Nanobody recognition of ribose-5-phosphate isomerase

The target was ribose-5-phosphate isomerase from Clostridiaceae.

Target sequence: MSIEEKYELIIRAICEVKGIEKDDIFTILKDNNCKYLLFLMMRKYKCNYTDRVKEKLNINNNRTINTNLKKAKEKFLINRDFRETYFEISNLVQNEIKKTGEKIS

Starting nanobody, numbered sequentially along the chain: QVQLVESGGGLVQAGGSLRLSCAASGSSFRILLTGWYRQAPGKQRELVAVIVPDILTKYADSVEGRSTISSDNAKNTVYLQLSSLKPEDTAVYYCNAETRDLYGSGGSEDYWGQGTQVTVSS

In silico complex, binder last:
């Protein structure tokens, strides 16, 4: 599965679970909880930050990635509802991978 | 329903090491987060270390650099390696796991082990 395919699957899964318009990256980036879920999912599925992905996410440097990931991990540690939402998104991504007959490594 | 069983505690001299284990058992569950806590006599229970497999680890300042939390997902077991032990590390060490039922749509639940005593002599 390519980086772009992982990225698109993650975006769709977040939108589905959070009730956001399909593939609406702008709404994801405006909501800190959705944004934090995005950074955690990118890490979980080893979705690298290519130049194209960084452009779509309006990311100009790696410090932005690291800062958001740190905040996402802090939210994960203190908020049970956030952890449960993470689990729901992760299950949806994993189920879509199973439909393709391939396992994300 | 999930059960947690801690092991690996004991009496050790200052500067020594111990490896604590937390084995999870039960059916139809997923662990979201596992933490090690400790409680010394007369003190409040405090966090020692947290692991979410493949995502994050975090340590309390008091044990950072002297501890390593790790997991063996095949055995549903989490380990806490403590080294350079000090008398102030003397406490009952507890494992906590936040779990979710694989089949249910309800929220997550917390489970605690019985605790394992660590005693560090000077």
């Amino acid at each position: 599965m390519s980086i772009e395919e992982k990225y698109e699957l993650i975006i769709r899964a977040i939108c589905e679970v959070k009730g956001i318009e399909k593939d609406d990256i702008f709404t994801i980036l405006k909501d800190n909880n959705c944004k934090y879920l995005l950074f955690l999912m990118m890490r979980k599925y080893k979705c690298n930050y290519t130049d194209r992905v960084k452009e779509k996410l309006n990311i100009n440097n790696n410090r932005t990635i690291n800062t958001n990931l740190k905040k996402a991990k802090e939210k994960f540690l203190i908020n049970r509802d956030f952890r449960e939402t993470y689990f729901e998104i992760s299950n949806l991504v994993q189920n879509e991978i199973k439909k393709t007959g391939e396992k994300i490594s | 329903q999930v059960q947690l069983v801690e092991s690996g505690g004991g009496l050790v001299q200052a500067g020594g090491s111990l490896r604590l284990s937390c084995a999870a058992s039960g059916s139809s569950f997923r662990i979201l987060l596992t933490g090690w806590y400790r409680q010394a006599p007369g003190k409040q229970r405090e966090l020692v270390a947290v692991i979410v497999p493949d995502i994050l680890t975090k340590y309390a300042d008091s044990v950072e650099g002297r501890s390593t939390i790790s997991s063996d997902n095949a055995k549903n077991t989490v380990y806490l390696q403590l080294s350079s032990l000090k008398p102030e590390d003397t406490a009952v060490y507890y494992c906590n796991a936040e779990t979710r039922d694989l089949y249910g749509s309800g929220g997550s639940e917390d489970y605690w082990g019985q605790g394992t005593q660590v005693t560090v002599s000077s």

All structures and effects on binding were predicted by computer, not measured.

1. What E98R/D110T did to predicted binding was weaken it greatly relative to the starting nanobody, the initial reference. In the binder's CDR3, Glu98 had formed salt bridges with target Arg80 and Arg83, and Asp110 another with Arg80. The design removed both carboxylates and introduced a positive charge, and no reliable pose was found. Lost charge complementarity was the likely cause, though the two changes could not be weighed separately.

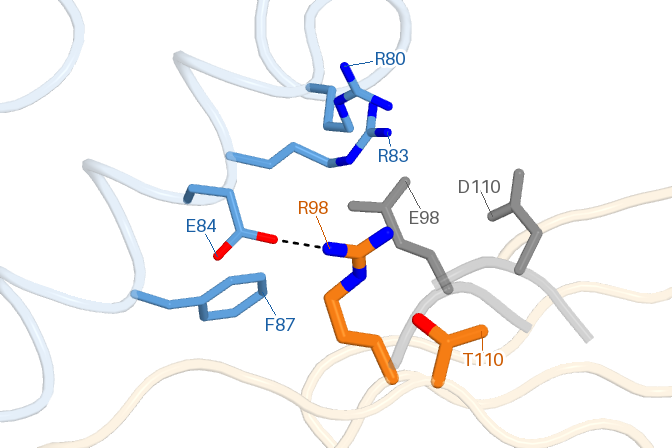
E98R/D110T is shown with target Arg80, Arg83, Glu84 and Phe87, with old side chains in gray, new ones in orange and target residues in blue. The close-ups each come from a single predicted structure, whose polar contacts are dashed; some don't hold up in repeat predictions, and the text doesn't count them.

2. The predicted affinity of T34V declined from that of the reference. Binder Thr34, in CDR1, had made no stable contact with the target, yet replacing its hydroxyl with a methyl group left the complex uncertain. The contacts offered no explanation.

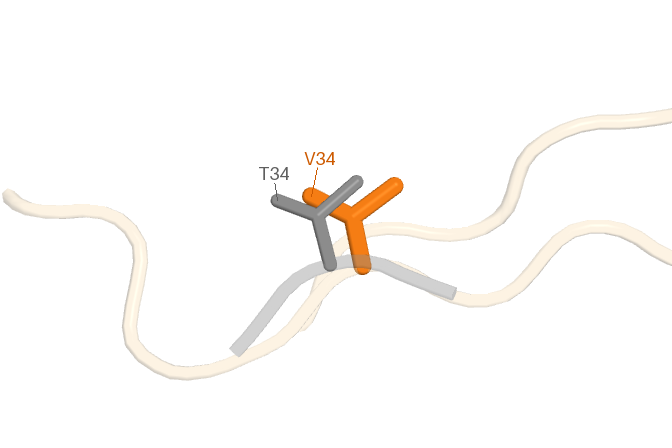
T34V is shown with no target residue near enough to be drawn.

3. With E98D/D110K, the complex was expected to form less readily. Binder position 98 kept its charge on a shorter side chain, while position 110 turned positive where it had paired with target Arg80. The model could not place this design with confidence. Reduced reach, repulsion or both may have been responsible.

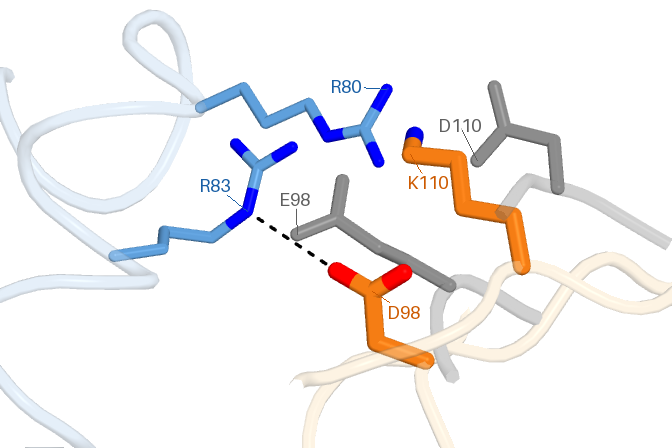
E98D/D110K is shown with target Arg80 and Arg83.

4. V52G left predicted binding essentially as it was. In the binder's CDR2, Val52 had packed against target Phe76, which glycine only grazed. Binder Pro53 gained contact with that ring, perhaps compensating, while binder Ile55 lost contact with target Tyr86. The reference kept its valine.

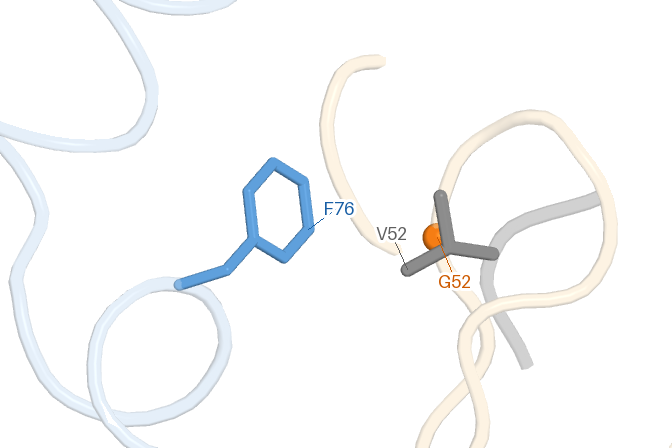
V52G is shown with target Phe76.

5. For S108D, computed affinity fell below the reference. Binder Ser108, in CDR3, had hydrogen-bonded to target Arg80 and Glu84 through both backbone and side chain. Aspartate gave no dependable pose. A serine hydroxyl can donate and accept hydrogen bonds, suiting partners of opposite charge, whereas a carboxylate only accepts them and may have repelled Glu84.

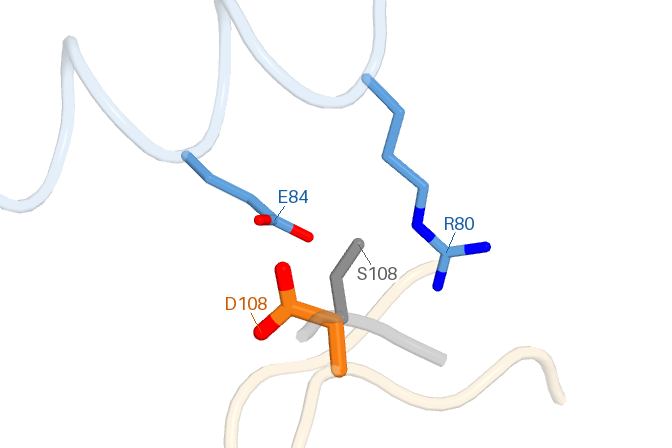
S108D is shown with target Arg80 and Glu84.

6. When the binder carried E98L, the complex was predicted to form far less readily. Leucine could offer nonpolar packing but could not replace the salt bridges to target Arg80 and Arg83, and the binding arrangement became uncertain. This single change suggested that the carboxylate of binder Glu98 mattered in its own right.

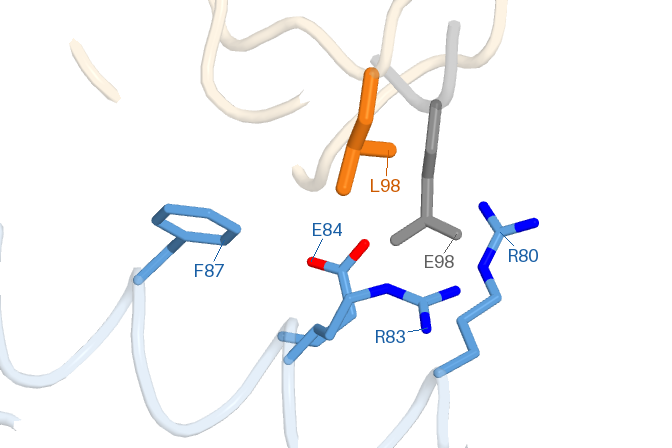
E98L is shown with target Arg80, Arg83, Glu84 and Phe87.

7. The effect of R30L/L56A on modelled binding was negligible. In the binder's CDR1, Leu30 still packed against target Phe87 but lacked the arginine's hydrogen bond to target Asn91. In CDR2, Ala56 retained the leucine's contacts with target Lys73 and Leu77 while losing Phe76. Either the lost interactions contributed little or the changes offset each other. Neither change was kept.

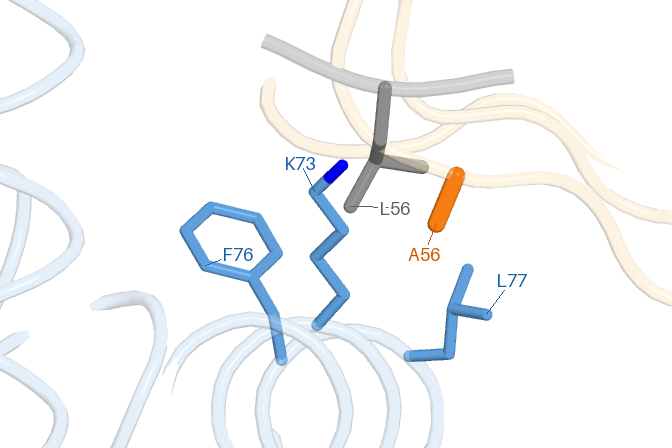
L56A is shown with target Lys73, Phe76 and Leu77.

8. L33Y brought a decline in predicted affinity. Binder Leu33, in CDR1, had rested against target Arg83, whose side chain offers a nonpolar stretch beneath its charged tip. With tyrosine, no convincing complex emerged, possibly because the larger, rigid ring did not fit the available space.

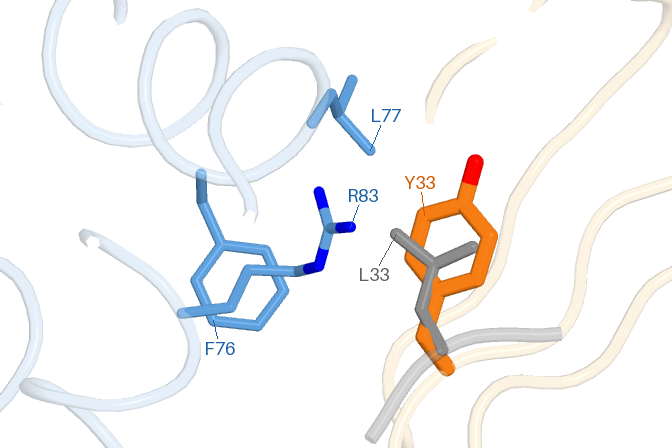
L33Y is shown with target Phe76, Leu77 and Arg83.

9. With G107D, the binder was expected to associate less readily. Its Gly107, in CDR3, had only brushed target Glu84, and the aspartate version could not be positioned reliably. As at position 108, an acid near that glutamate may have been repelled, although the loss of glycine's backbone freedom was also a plausible cause.

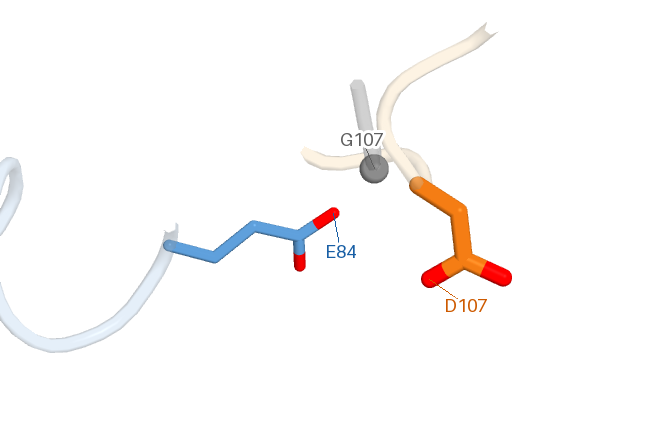
G107D is shown with target Glu84.

10. What R30I/I55L did to predicted binding was strengthen it, and this design became the reference. Binder Ile30 made only glancing contact with target Phe87 and had no hydrogen bond to Asn91. In CDR2, Ile55 had packed against target Tyr86 and formed a backbone hydrogen bond with Arg43, whereas Leu55 packed against target Leu40 instead. Binder Ser108 also lost its backbone hydrogen bond to target Arg80. The new nonpolar contact may have helped, but the contacts did not clearly account for the gain, and this design alone could not credit either change.

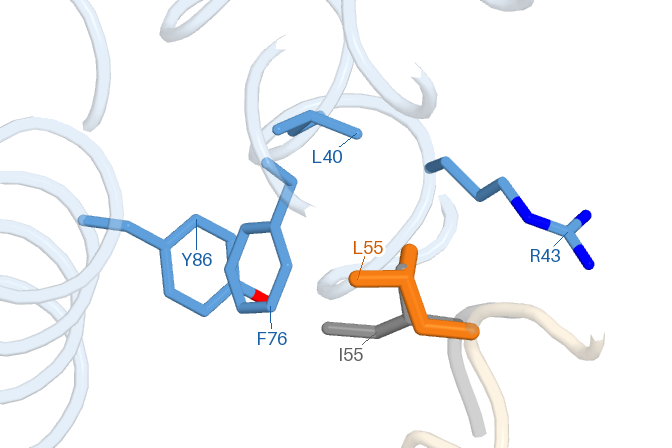
I55L is shown with target Leu40, Arg43, Phe76 and Tyr86.

11. The computed affinity of L32Y was lower than that of the new reference. At this CDR1 position, tyrosine packed against target Phe87 as leucine had, with no new partner for its hydroxyl. Elsewhere, binder Glu98 stopped packing against target Arg80. In this setting the larger side chain apparently added nothing useful, and it was not kept.

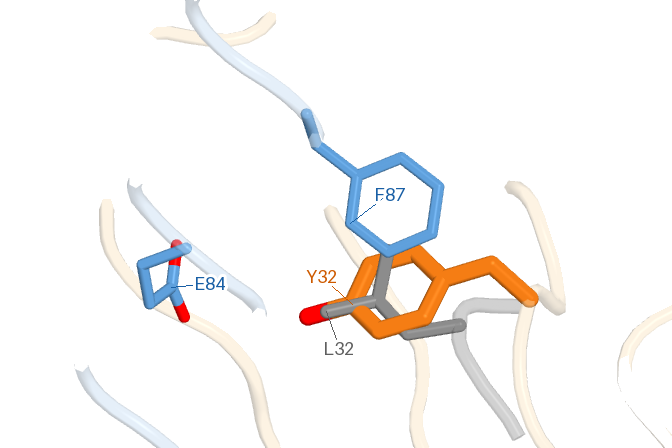
L32Y is shown with target Glu84 and Phe87.

12. Once the binder underwent L56F, the complex was predicted to form far more readily, making this the reference. In the preceding reference, binder Leu56 had contacted target Lys73 and Leu77. Phenylalanine kept both and also reached Phe76. Binder Leu55 gained packing against target Lys44, and binder Ser108 recovered its backbone hydrogen bond to Arg80, while Glu98 lost its packing against that arginine. Since alanine had been tolerated in design 7, the gain probably reflected something the broad aromatic ring added over either aliphatic residue, such as fuller coverage of this nonpolar patch.

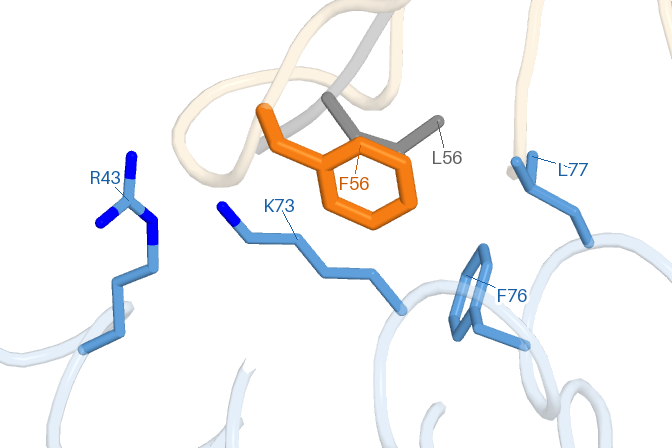
L56F is shown with target Arg43, Lys73, Phe76 and Leu77.

13. L55I weakened modelled binding severely. In the reference, binder Leu55 packed against target Leu40, Arg43, Lys44 and Tyr86. Isoleucine preserved the backbone hydrogen bond to Arg43 but none of that packing. The two residues are isomers, so shape probably decided the result, with leucine branching farther from the backbone and fitting this site better. The reversal isolated the value of Leu55, at least alongside Phe56.

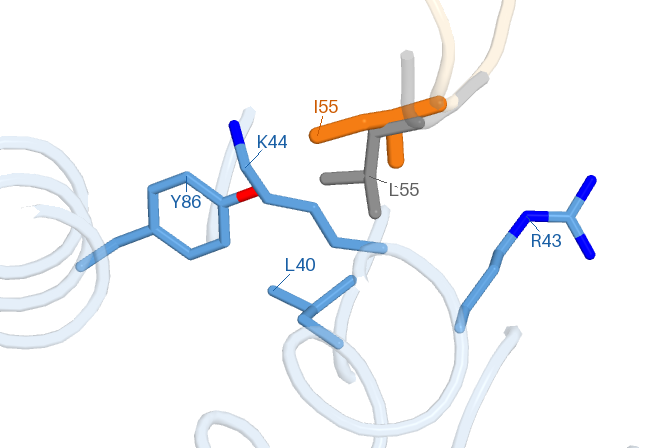
L55I is shown with target Leu40, Arg43, Lys44 and Tyr86.

14. For P53Y, predicted affinity dropped below the reference. Binder Pro53, in CDR2, had lightly touched target Lys44, and tyrosine found no lasting contact. So small a loss hardly explained the decline. Proline may instead have helped to shape the loop carrying Leu55 and Phe56.

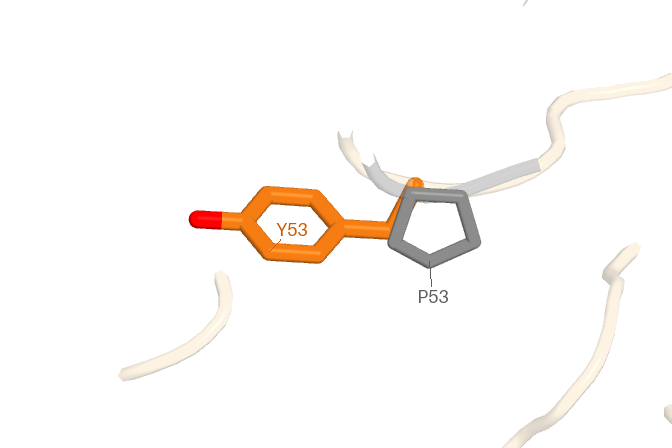
P53Y is shown with no target residue near enough to be drawn.

15. With E98T, the complex was expected to form less readily. Short and uncharged, threonine made no persistent contact where binder Glu98 had bridged target Arg80 and Arg83. Together with designs 1, 3 and 6, this suggested that the site called for a negative charge with enough reach to engage both arginines.

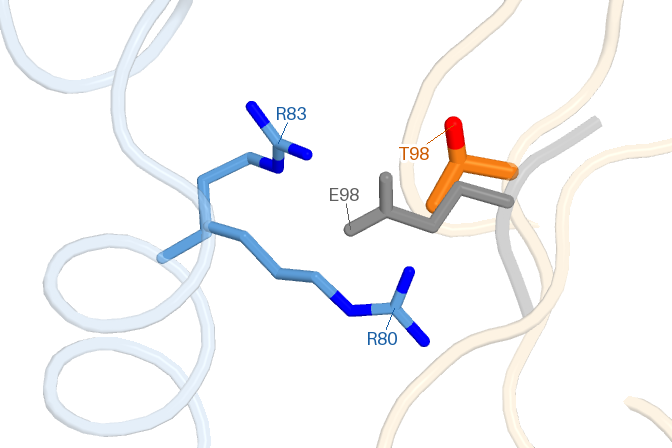
E98T is shown with target Arg80 and Arg83.

16. L32Y, applied to the reference containing Phe56, strengthened predicted binding and was kept. Binder Tyr32 retained the leucine's packing against target Phe87 and now also packed against and hydrogen-bonded to Glu84, although binder Leu55 lost contact with target Leu40. The same change had been unfavorable in design 11, where these interactions with Glu84 were absent. The two backgrounds differed only by L56F, which may have adjusted the binder's seating enough for the tyrosine to find a partner.

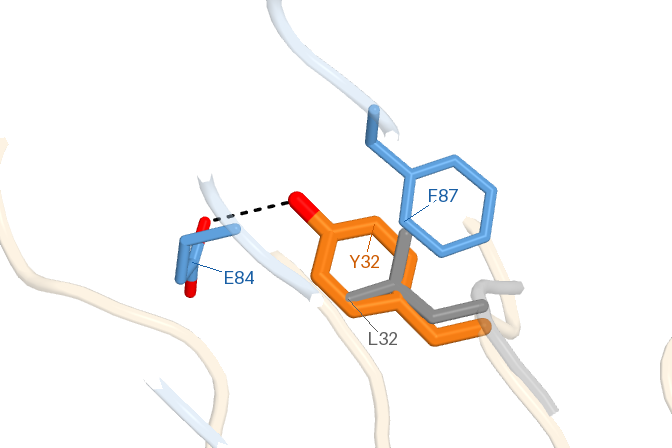
L32Y is shown in the Phe56 background with target Glu84 and Phe87.

Design 16 was the best overall, carrying R30I/L32Y/I55L/L56F. Its predicted binding was far better than that of the starting nanobody, and its interface was modelled with confidence.

Final sequence: QVQLVESGGGLVQAGGSLRLSCAASGSSFIIYLTGWYRQAPGKQRELVAVIVPDLFTKYADSVEGRSTISSDNAKNTVYLQLSSLKPEDTAVYYCNAETRDLYGSGGSEDYWGQGTQVTVSS

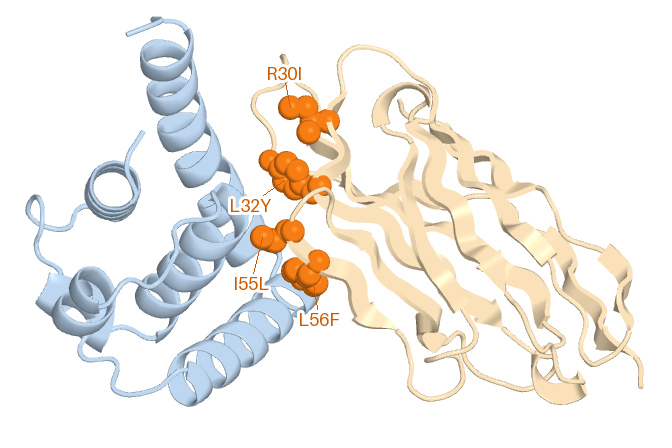
The final complex is shown with the target in pale blue, the binder in pale orange and the side chains that differ from the start as orange spheres.

On this helical target surface, the predictions favored closely fitting nonpolar side chains from CDR2. These were phenylalanine at binder position 56, against target Lys73, Phe76 and Leu77, and leucine rather than isoleucine at 55, against target Arg43, Lys44 and Tyr86. Binder Val50, Val52 and Lys58 added packing on Phe76 and Leu77, though Val52 appeared dispensable in the starting design.

Around target Arg80, Arg83 and Glu84, the predictions favored complementary charges and hydrogen bonds. Binder Glu98 paired with both arginines, Ser108 linked Arg80 and Glu84, and Leu33 packed against Arg83. Binder Asp110 and Arg100 formed salt bridges with Arg80 and Glu84, respectively, although neither was tested alone. Tyrosine at binder position 32, against target Glu84 and Phe87, was favored only with Phe56 present.

The predictions argued against replacing binder Glu98, placing aspartate at 107 or 108, putting tyrosine at 33 or 53, and exchanging Thr34 for valine.